Side-chain swaps in a minibinder against a cyanobacterial HEAT repeat protein

The target was a HEAT repeat domain-containing protein from Cyanophyceae.

Target sequence: MSENSLQTIFRKIKEGMASTEWLRYEVDSNALVKALKEAPTDHARIILCDVLGWRHEKRAVPIIINMLENDSFKVRSSAADALAKIGDPTSGNALLHRLELPEPKISVRRMLLAALGAVDCQEAIPLLIEYLQNPDPSQRGSAAWSLGEMRATEALQKLENALRSERSQYPRERMIEAIRKIKE

Starting binder, 70 residues: MSKKLSKKIRYYLYDNFSSYEIRMFLFILNKTKSLEEAKKYLEREKEAGALDEEEVKAYLEAYKVYEEDK

Here is the predicted structure of the unmutated complex.
């Protein structure tokens, strides 16, 4: 039964017939987890990872962690995004480890930074503070967002200092919001 | 969703974007009525520091595929 379900899932994905609604509401969670584990292509990994993230399926976390090191940056980014949506703190060490390795894609680094906050990775707070000074404004913004989500009171002075010199609108707004969240 | 996607554009998105980028592209489609509006929106986001030039180009290329498929 589950093998026939996998064949149907993979065929529909290959043929472009696996609608978001079908995957989200009609496919069994056990089948989705198994399909991700046995996914034949990066295309399937991205789709299934996204759906399992949407479902908050904690059973997918170990499989998705392995995807953080996939050769495709699109798969790595999708993995980080799904872990953030699942929000399972057991993901925190893997996310932090991946961010400490070389990652050439800014979009993946930005997603890893946001995911650390979404899973409440307290160990990441010192690194997130360092990213408040990163040359890329989108990464400064993601780091600020995560510090706010975690209510990282130890980051408050660093956030206030960073805000005073921040010239880009996006990270500036994220720093303001993070400070507000921490002071609540 | 206010805009329906054909099989061609769905395949393009899955081949070229992460899951987050697909959601952002759908947001851009719902927020804008034309390529010109999408350009203006994406350039503003880049100026604000939310996106880099490579991302802007990728979203605009997908928008062109969408418009050609209509």
């Amino acid at each position: 039964m589950s093998e026939n379900s996998l064949q149907t899932i993979f065929r529909k994905i290959k043929e472009g017939m696996a609608s978001t609604e079908w995957l989200r509401y009609e496919v069994d969670s056990n089948a989705l987890v198994k399909a991700l584990k046995e996914a034949p292509t990066d295309h399937a990994r991205i789709i299934l990872c996204d759906v399992l993230g949407w479902r908050h399926e904690k059973r997918a976390v170990p499989i998705i962690i392995n995807m953080l090191e996939n050769d495709s940056f699109k798969v790595r980014s999708s993995a980080a995004d799904a872990l953030a949506k699942i929000g399972d703190p057991t993901s925190g060490n893997a996310l932090l480890h991946r961010l400490e390795l070389p990652e050439p894609k800014i979009s993946v680094r930005r997603m890893l930074l946001a995911a650390l906050g979404a899973v409440d990775c307290q160990e990441a707070i010192p690194l997130l503070i360092e990213y408040l000074q990163n040359p890329d404004p989108s990464q400064r913004g993601s780091a600020a967002w995560s510090l706010g989500e975690m209510r990282a009171t130890e980051a408050l002075q660093k956030l206030e200092n960073a805000l005073r010199s921040e010239r880009s609108q996006y990270p500036r707004e994220r720093m303001i919001e993070a400070i507000r969240k921490i002071k609540e | 969703m206010s805009k329906k996607l054909s099989k061609k554009i769905r395949y393009y998105l899955y081949d070229n974007f992460s899951s987050y980028e697909i959601r952002m592209f759908l947001f851009i489609l719902n927020k804008t009525k034309s390529l010109e509006e999408a350009k203006k929106y994406l350039e503003r986001e880049k100026e604000a520091g939310a996106l880099d030039e490579e991302e802007v180009k990728a979203y605009l290329e997908a928008y062109k595929v969408y418009e050609e498929d209509k």

All structures and binding outcomes described here came from computational prediction, and none was measured.

The first trial, Y20H/A48E, was predicted to be strongly deleterious relative to the reference, meaning the best design so far, here the starting binder. In the reference, Tyr20 in the binder's second helix lay against the target's Met111, and Ala48 in the third helix formed backbone hydrogen bonds with the target's Gln169 and Tyr170. The variant could not be placed reliably on the target. Histidine may have been too polar a partner for methionine, or glutamate too large for a close backbone approach, but the two swaps could not be judged separately.

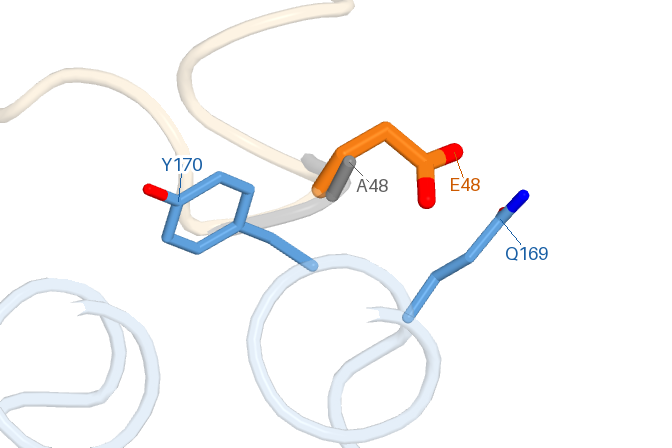
The A48E swap beside target Gln169 and Tyr170, with the old side chain in gray, the new one in orange and target residues in blue. Throughout, dashed lines are the polar contacts of just the one model drawn; the discussion ignores those that don't recur across predictions.

With A50F, the design was expected to be a much weaker binder. Ala50, in the loop after the binder's third helix, had rested against the target's Tyr170, and with phenylalanine there no dependable binding arrangement emerged. Aromatic rings can stack well, but this spot probably had room for little more than a methyl group.

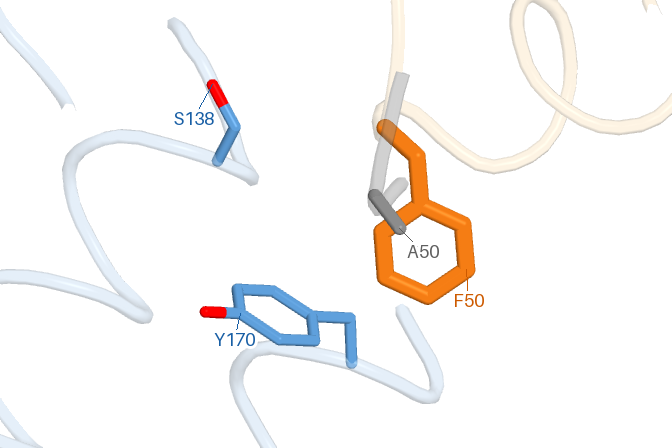
The A50F swap with target Ser138 and Tyr170.

K33D/A48S was predicted to be neutral, and the reference stayed unchanged. Binder position 33, in a loop, had no lasting contact with the target as either lysine or aspartate. Ser48 lost alanine's packing against the target's Gln169 but kept the backbone hydrogen bonds to Gln169 and Tyr170, suggesting that the main chain mattered more here than the methyl group.

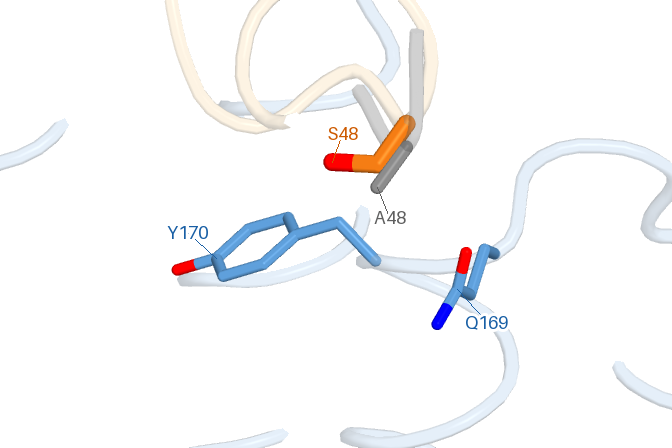
The A48S swap with target Gln169 and Tyr170.

The next trial combined Y20F/R23V and was expected to give a far weaker binder. Arg23, in the binder's second helix, had formed salt bridges with the target's Asp50 and Asp81, despite lying near the positive Lys85. Valine could offer those acids neither charge nor reach, while Phe20 kept tyrosine's ring without its hydroxyl. The variant's position on the target was uncertain. Losing the salt bridges was the more obvious explanation, although neither swap was tested alone.

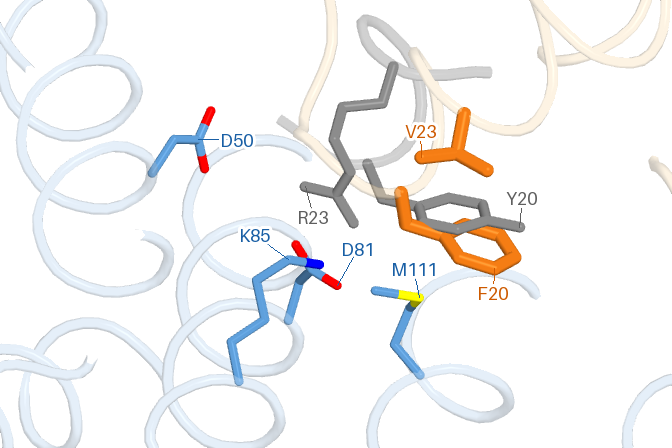
The Y20F/R23V swaps with target Asp50, Asp81, Lys85 and Met111.

For S18A, the predicted effect was strongly deleterious. Ser18, in the loop leading into the binder's second helix, had sat against the target's Lys74, and the alanine variant gave no trustworthy complex. That contact did not explain so large a penalty for removing a hydroxyl. Serine often stabilizes the start of a helix, so a structural role was one possibility.

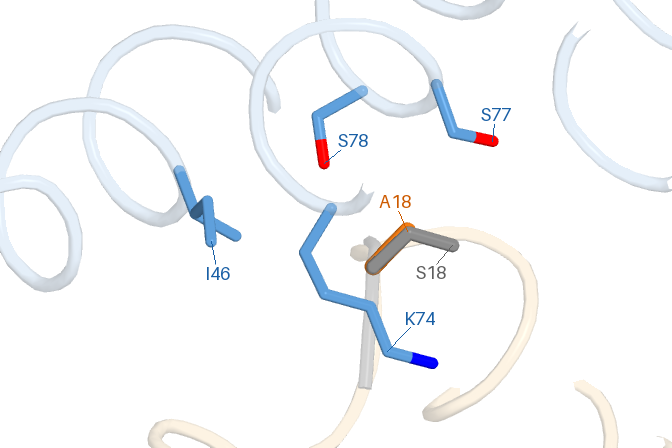
The S18A swap with target Ile46, Lys74, Ser77 and Ser78.

E55L yielded a design expected to be a much weaker binder. Glu55, in the binder's fourth helix, had made a salt bridge with the target's Arg110, and the leucine variant found no convincing placement. Leucine suits a helix but cannot pair with a positive charge, so the result pointed to a need for an acid opposite this arginine.

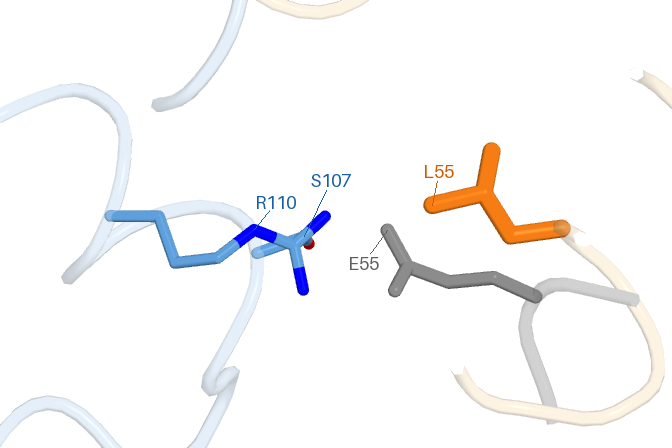
The E55L swap with target Ser107 and Arg110.

The D52F trial was predicted to be highly deleterious. Asp52, in the loop before the binder's fourth helix, had only grazed the target's Ile106, whereas phenylalanine settled against it. This added hydrophobic contact looked favorable and did not account for the outcome. The bulky ring may have disturbed the loop, or aspartate may have helped start the following helix.

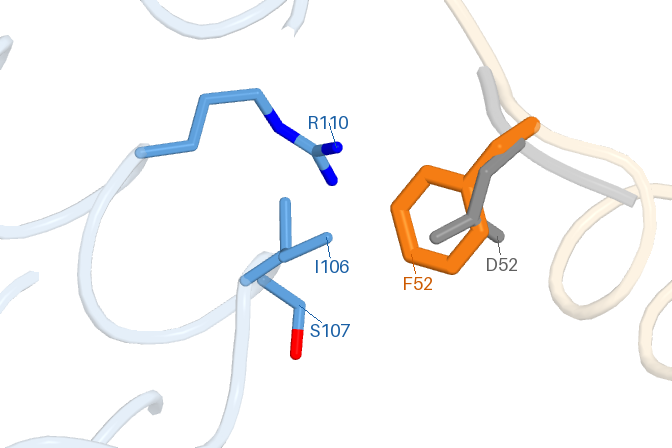
The D52F swap with target Ile106, Ser107 and Arg110.

R10L was predicted to be neutral and was not kept. Arg10, in the binder's first helix, had donated a hydrogen bond to the backbone of the target's Gly16, while leucine made no persistent contact. The bond therefore appeared dispensable, perhaps because holding a long, flexible side chain in place cost about as much as the bond returned.

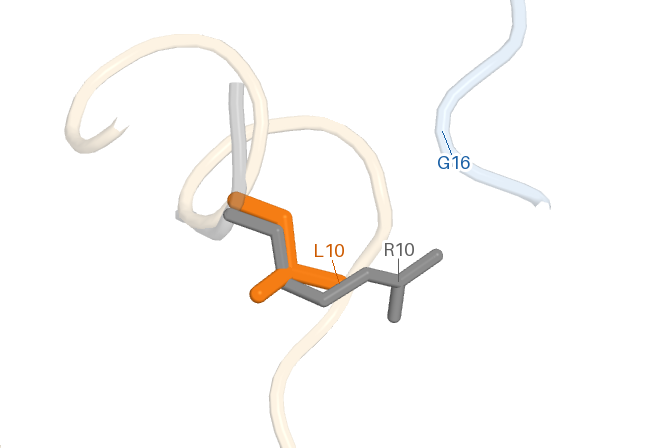
The R10L swap with target Gly16.

Making Y11E/S19G gave an expected weaker binder. Tyr11, in the binder's first helix, had hydrogen bonded to the target backbone from Lys14 to Gly16 and lain against Glu15, Gly16 and His43. Glutamate merely brushed Lys14. In the binder's second helix, Gly19 retained a backbone hydrogen bond to the target's Ser78 but lost serine's side-chain bond to it and the contact with Asp50. The binder's Ser18 gained contacts with the target's Ser77 and Ser78, apparently too little to compensate. Either swap could have caused the decline.

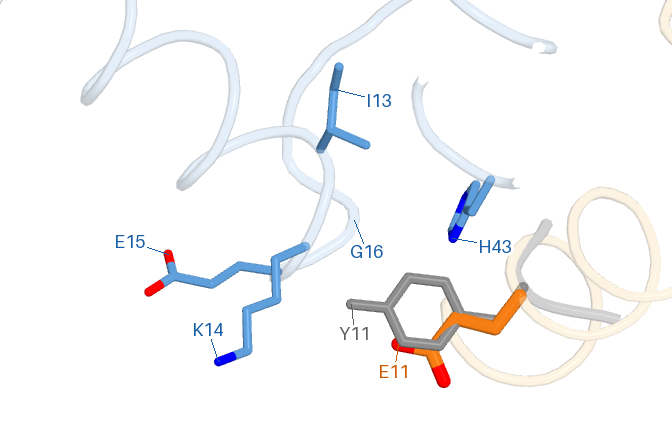
The Y11E swap with target Lys14, Glu15, Gly16 and His43.

R10Y/D15Y, both in the binder's first helix, was predicted to be strongly deleterious. Tyr10 hardly reached the target's Gly16. Tyr15, replacing an aspartate with only marginal contacts, leaned on the target's His43 and hydrogen bonded to the backbone of Lys14 and Gly16, and the binder's Glu21 gained a salt bridge with target Lys74. Meanwhile, the binder's Tyr11 lost its hold on target Glu15, and Ser18 came away from Lys74. The added rings may have displaced existing interactions, though this mix of gains and losses did not clearly explain the size of the drop.

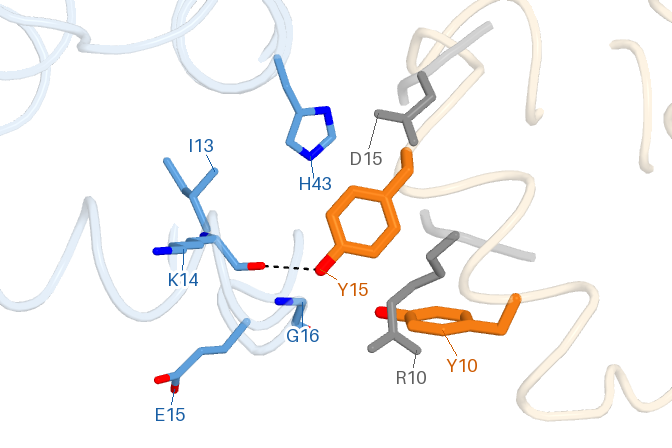
The R10Y/D15Y swaps with target Lys14, Glu15, Gly16 and His43.

The design carrying Y14H/G49I was expected to be a far weaker binder. Tyr14, in the binder's first helix, had covered the target's His43 and Ile47, and loop residue Gly49 had made a backbone hydrogen bond with the target's Ser138. No reliable complex was obtained for the variant. Histidine offers less hydrophobic surface than tyrosine, and branched isoleucine cannot adopt many of the backbone shapes open to glycine, so both swaps were plausible causes.

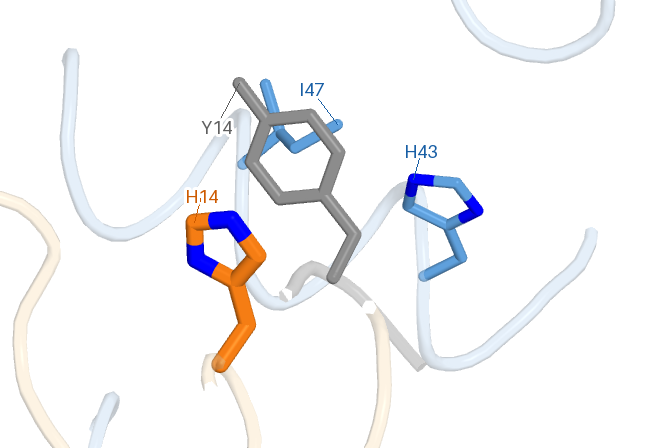
The Y14H swap with target His43 and Ile47, shown with the variant laid onto the earlier design's pose.

R10S was predicted to be beneficial, and this design became the reference. Serine gave up arginine's hydrogen bond to the target's Gly16 and made no stable contact itself. Nearby, the binder's Tyr14 gained packing with target Ile46 and a hydrogen bond to Asp50, and the backbone of the binder's Asp15 bonded to target His43. The binder's Tyr11 lost its contacts with target Glu15, and Ser19 lost its side-chain bond to Ser78. Because leucine had also removed the Gly16 bond with no predicted benefit, serine's small size may have been what helped, letting the first helix settle differently.

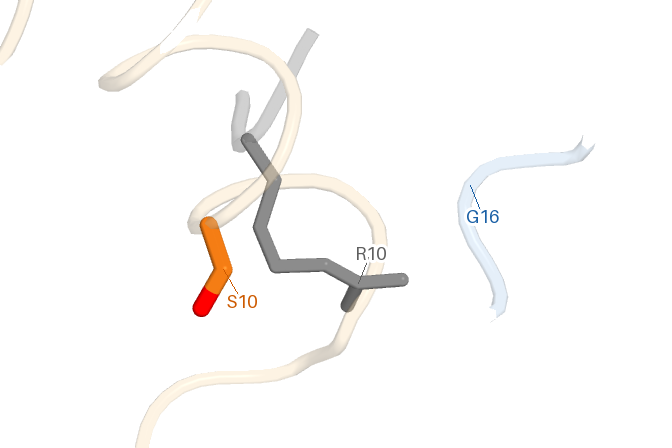
The R10S swap with target Gly16.

Against the new reference, the predicted effect of K7R/E54D was neutral, and neither swap was carried forward. Lys7, in the binder's first helix, had skimmed the target's Gly16 and Met17, and arginine made fuller contact with Met17. Position 54, in the fourth helix, had no sustained contact with either acid, although Glu54 had paired with the target's Lys105 in the starting design. Both swaps preserved charge, which may explain why so little changed.

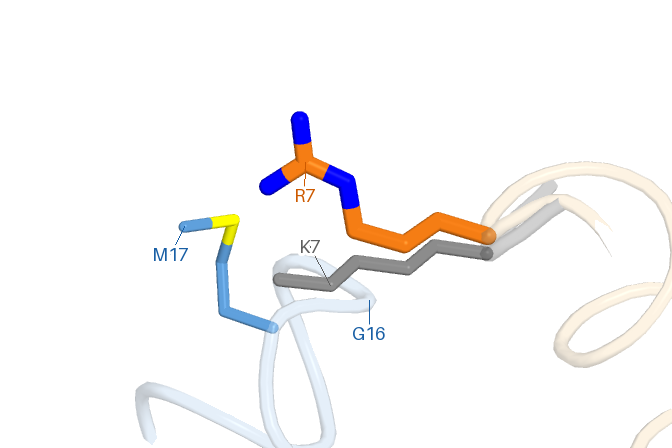
The K7R swap with target Gly16 and Met17.

M24V, in the binder's second helix, was also predicted to be neutral and was set aside. Neither methionine nor valine engaged the target, yet contacts shifted elsewhere. The binder's Leu5 and Ser10 reached target Met17, and Tyr11 left Gly16 while bonding to the backbone of Lys14. The hydrogen bonds from binder Tyr14 to target Asp50 and from binder Asp15 to target His43 disappeared, suggesting that these bonds were not essential.

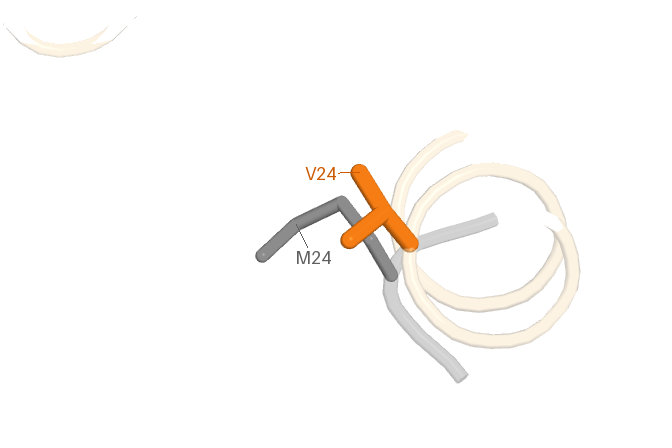
The M24V swap, with no target residue close enough to be drawn.

With L5I/D52T, the design was expected to be a stronger binder, and it replaced the reference. Neither loop position had been in steady contact with the target. Now Ile5 lay against the target's Met17 and Thr52 against its Ile106. The binder's Lys7 also met target Glu15, and Ser10 touched Gly16 and hydrogen bonded to the backbone of Met17. Binder Tyr11 lost contact with Gly16, and the hydrogen bonds from Tyr14 to Asp50 and Asp15 to His43 were lost. Threonine may have succeeded where phenylalanine had not by being compact and partly polar, but the gain could not be assigned to either swap alone.

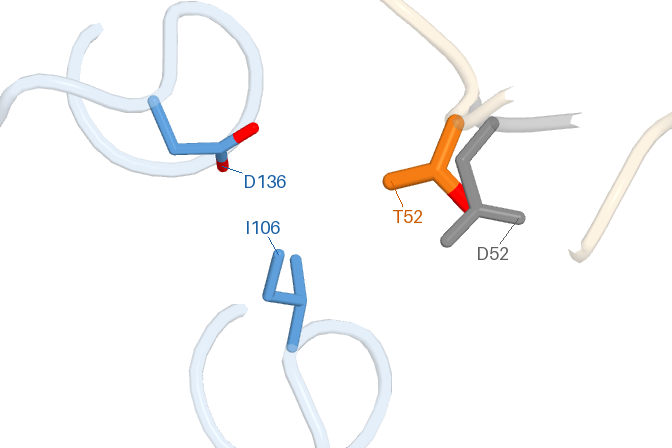
The D52T swap with target Ile106 and Asp136.

The best design overall carried L5I/R10S/D52T and was expected to be a much stronger binder than the starting design, with a confidently modelled interface.

Final binder: MSKKISKKISYYLYDNFSSYEIRMFLFILNKTKSLEEAKKYLEREKEAGALTEEEVKAYLEAYKVYEEDK

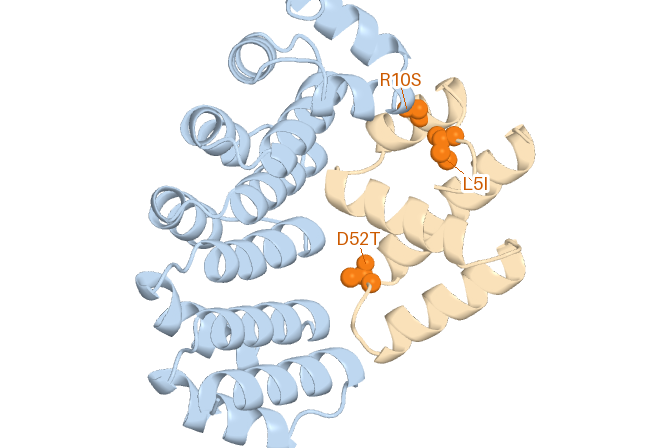
The whole final complex, with the target in pale blue, the binder in pale orange and the side chains that differ from the start as orange spheres.

Overall, the predictions favored a binder that surrounded the target's Met17 with hydrophobic side chains, here Ile5, Tyr14, Ile22 and Leu26, alongside a small serine at position 10. The binder's Tyr11 and Tyr14 covered target His43, with Tyr14 extending to Ile46 and Ile47, and Tyr20 met target Met111. The favored designs kept Ser18 against target Lys74 and Ser77, Ser19 bonded to Ser78, Arg23 opposite Asp50 and Asp81, and Glu55 opposite Arg110. Evidence for binder positions 11, 14, 19, 20 and 23 came only from paired swaps, while single swaps supported Ser18 and Glu55.

Near the target's Ser138, Gln169 and Tyr170, the predictions favored small residues at binder positions 48 to 50, allowing the backbones to meet, and a compact threonine at 52 beside target Ile106. They argued against phenylalanine at 50 or 52, removing the hydroxyl at 18 or the acid at 55, and adding tyrosines at 10 and 15 together, even where a larger side chain brought new contacts.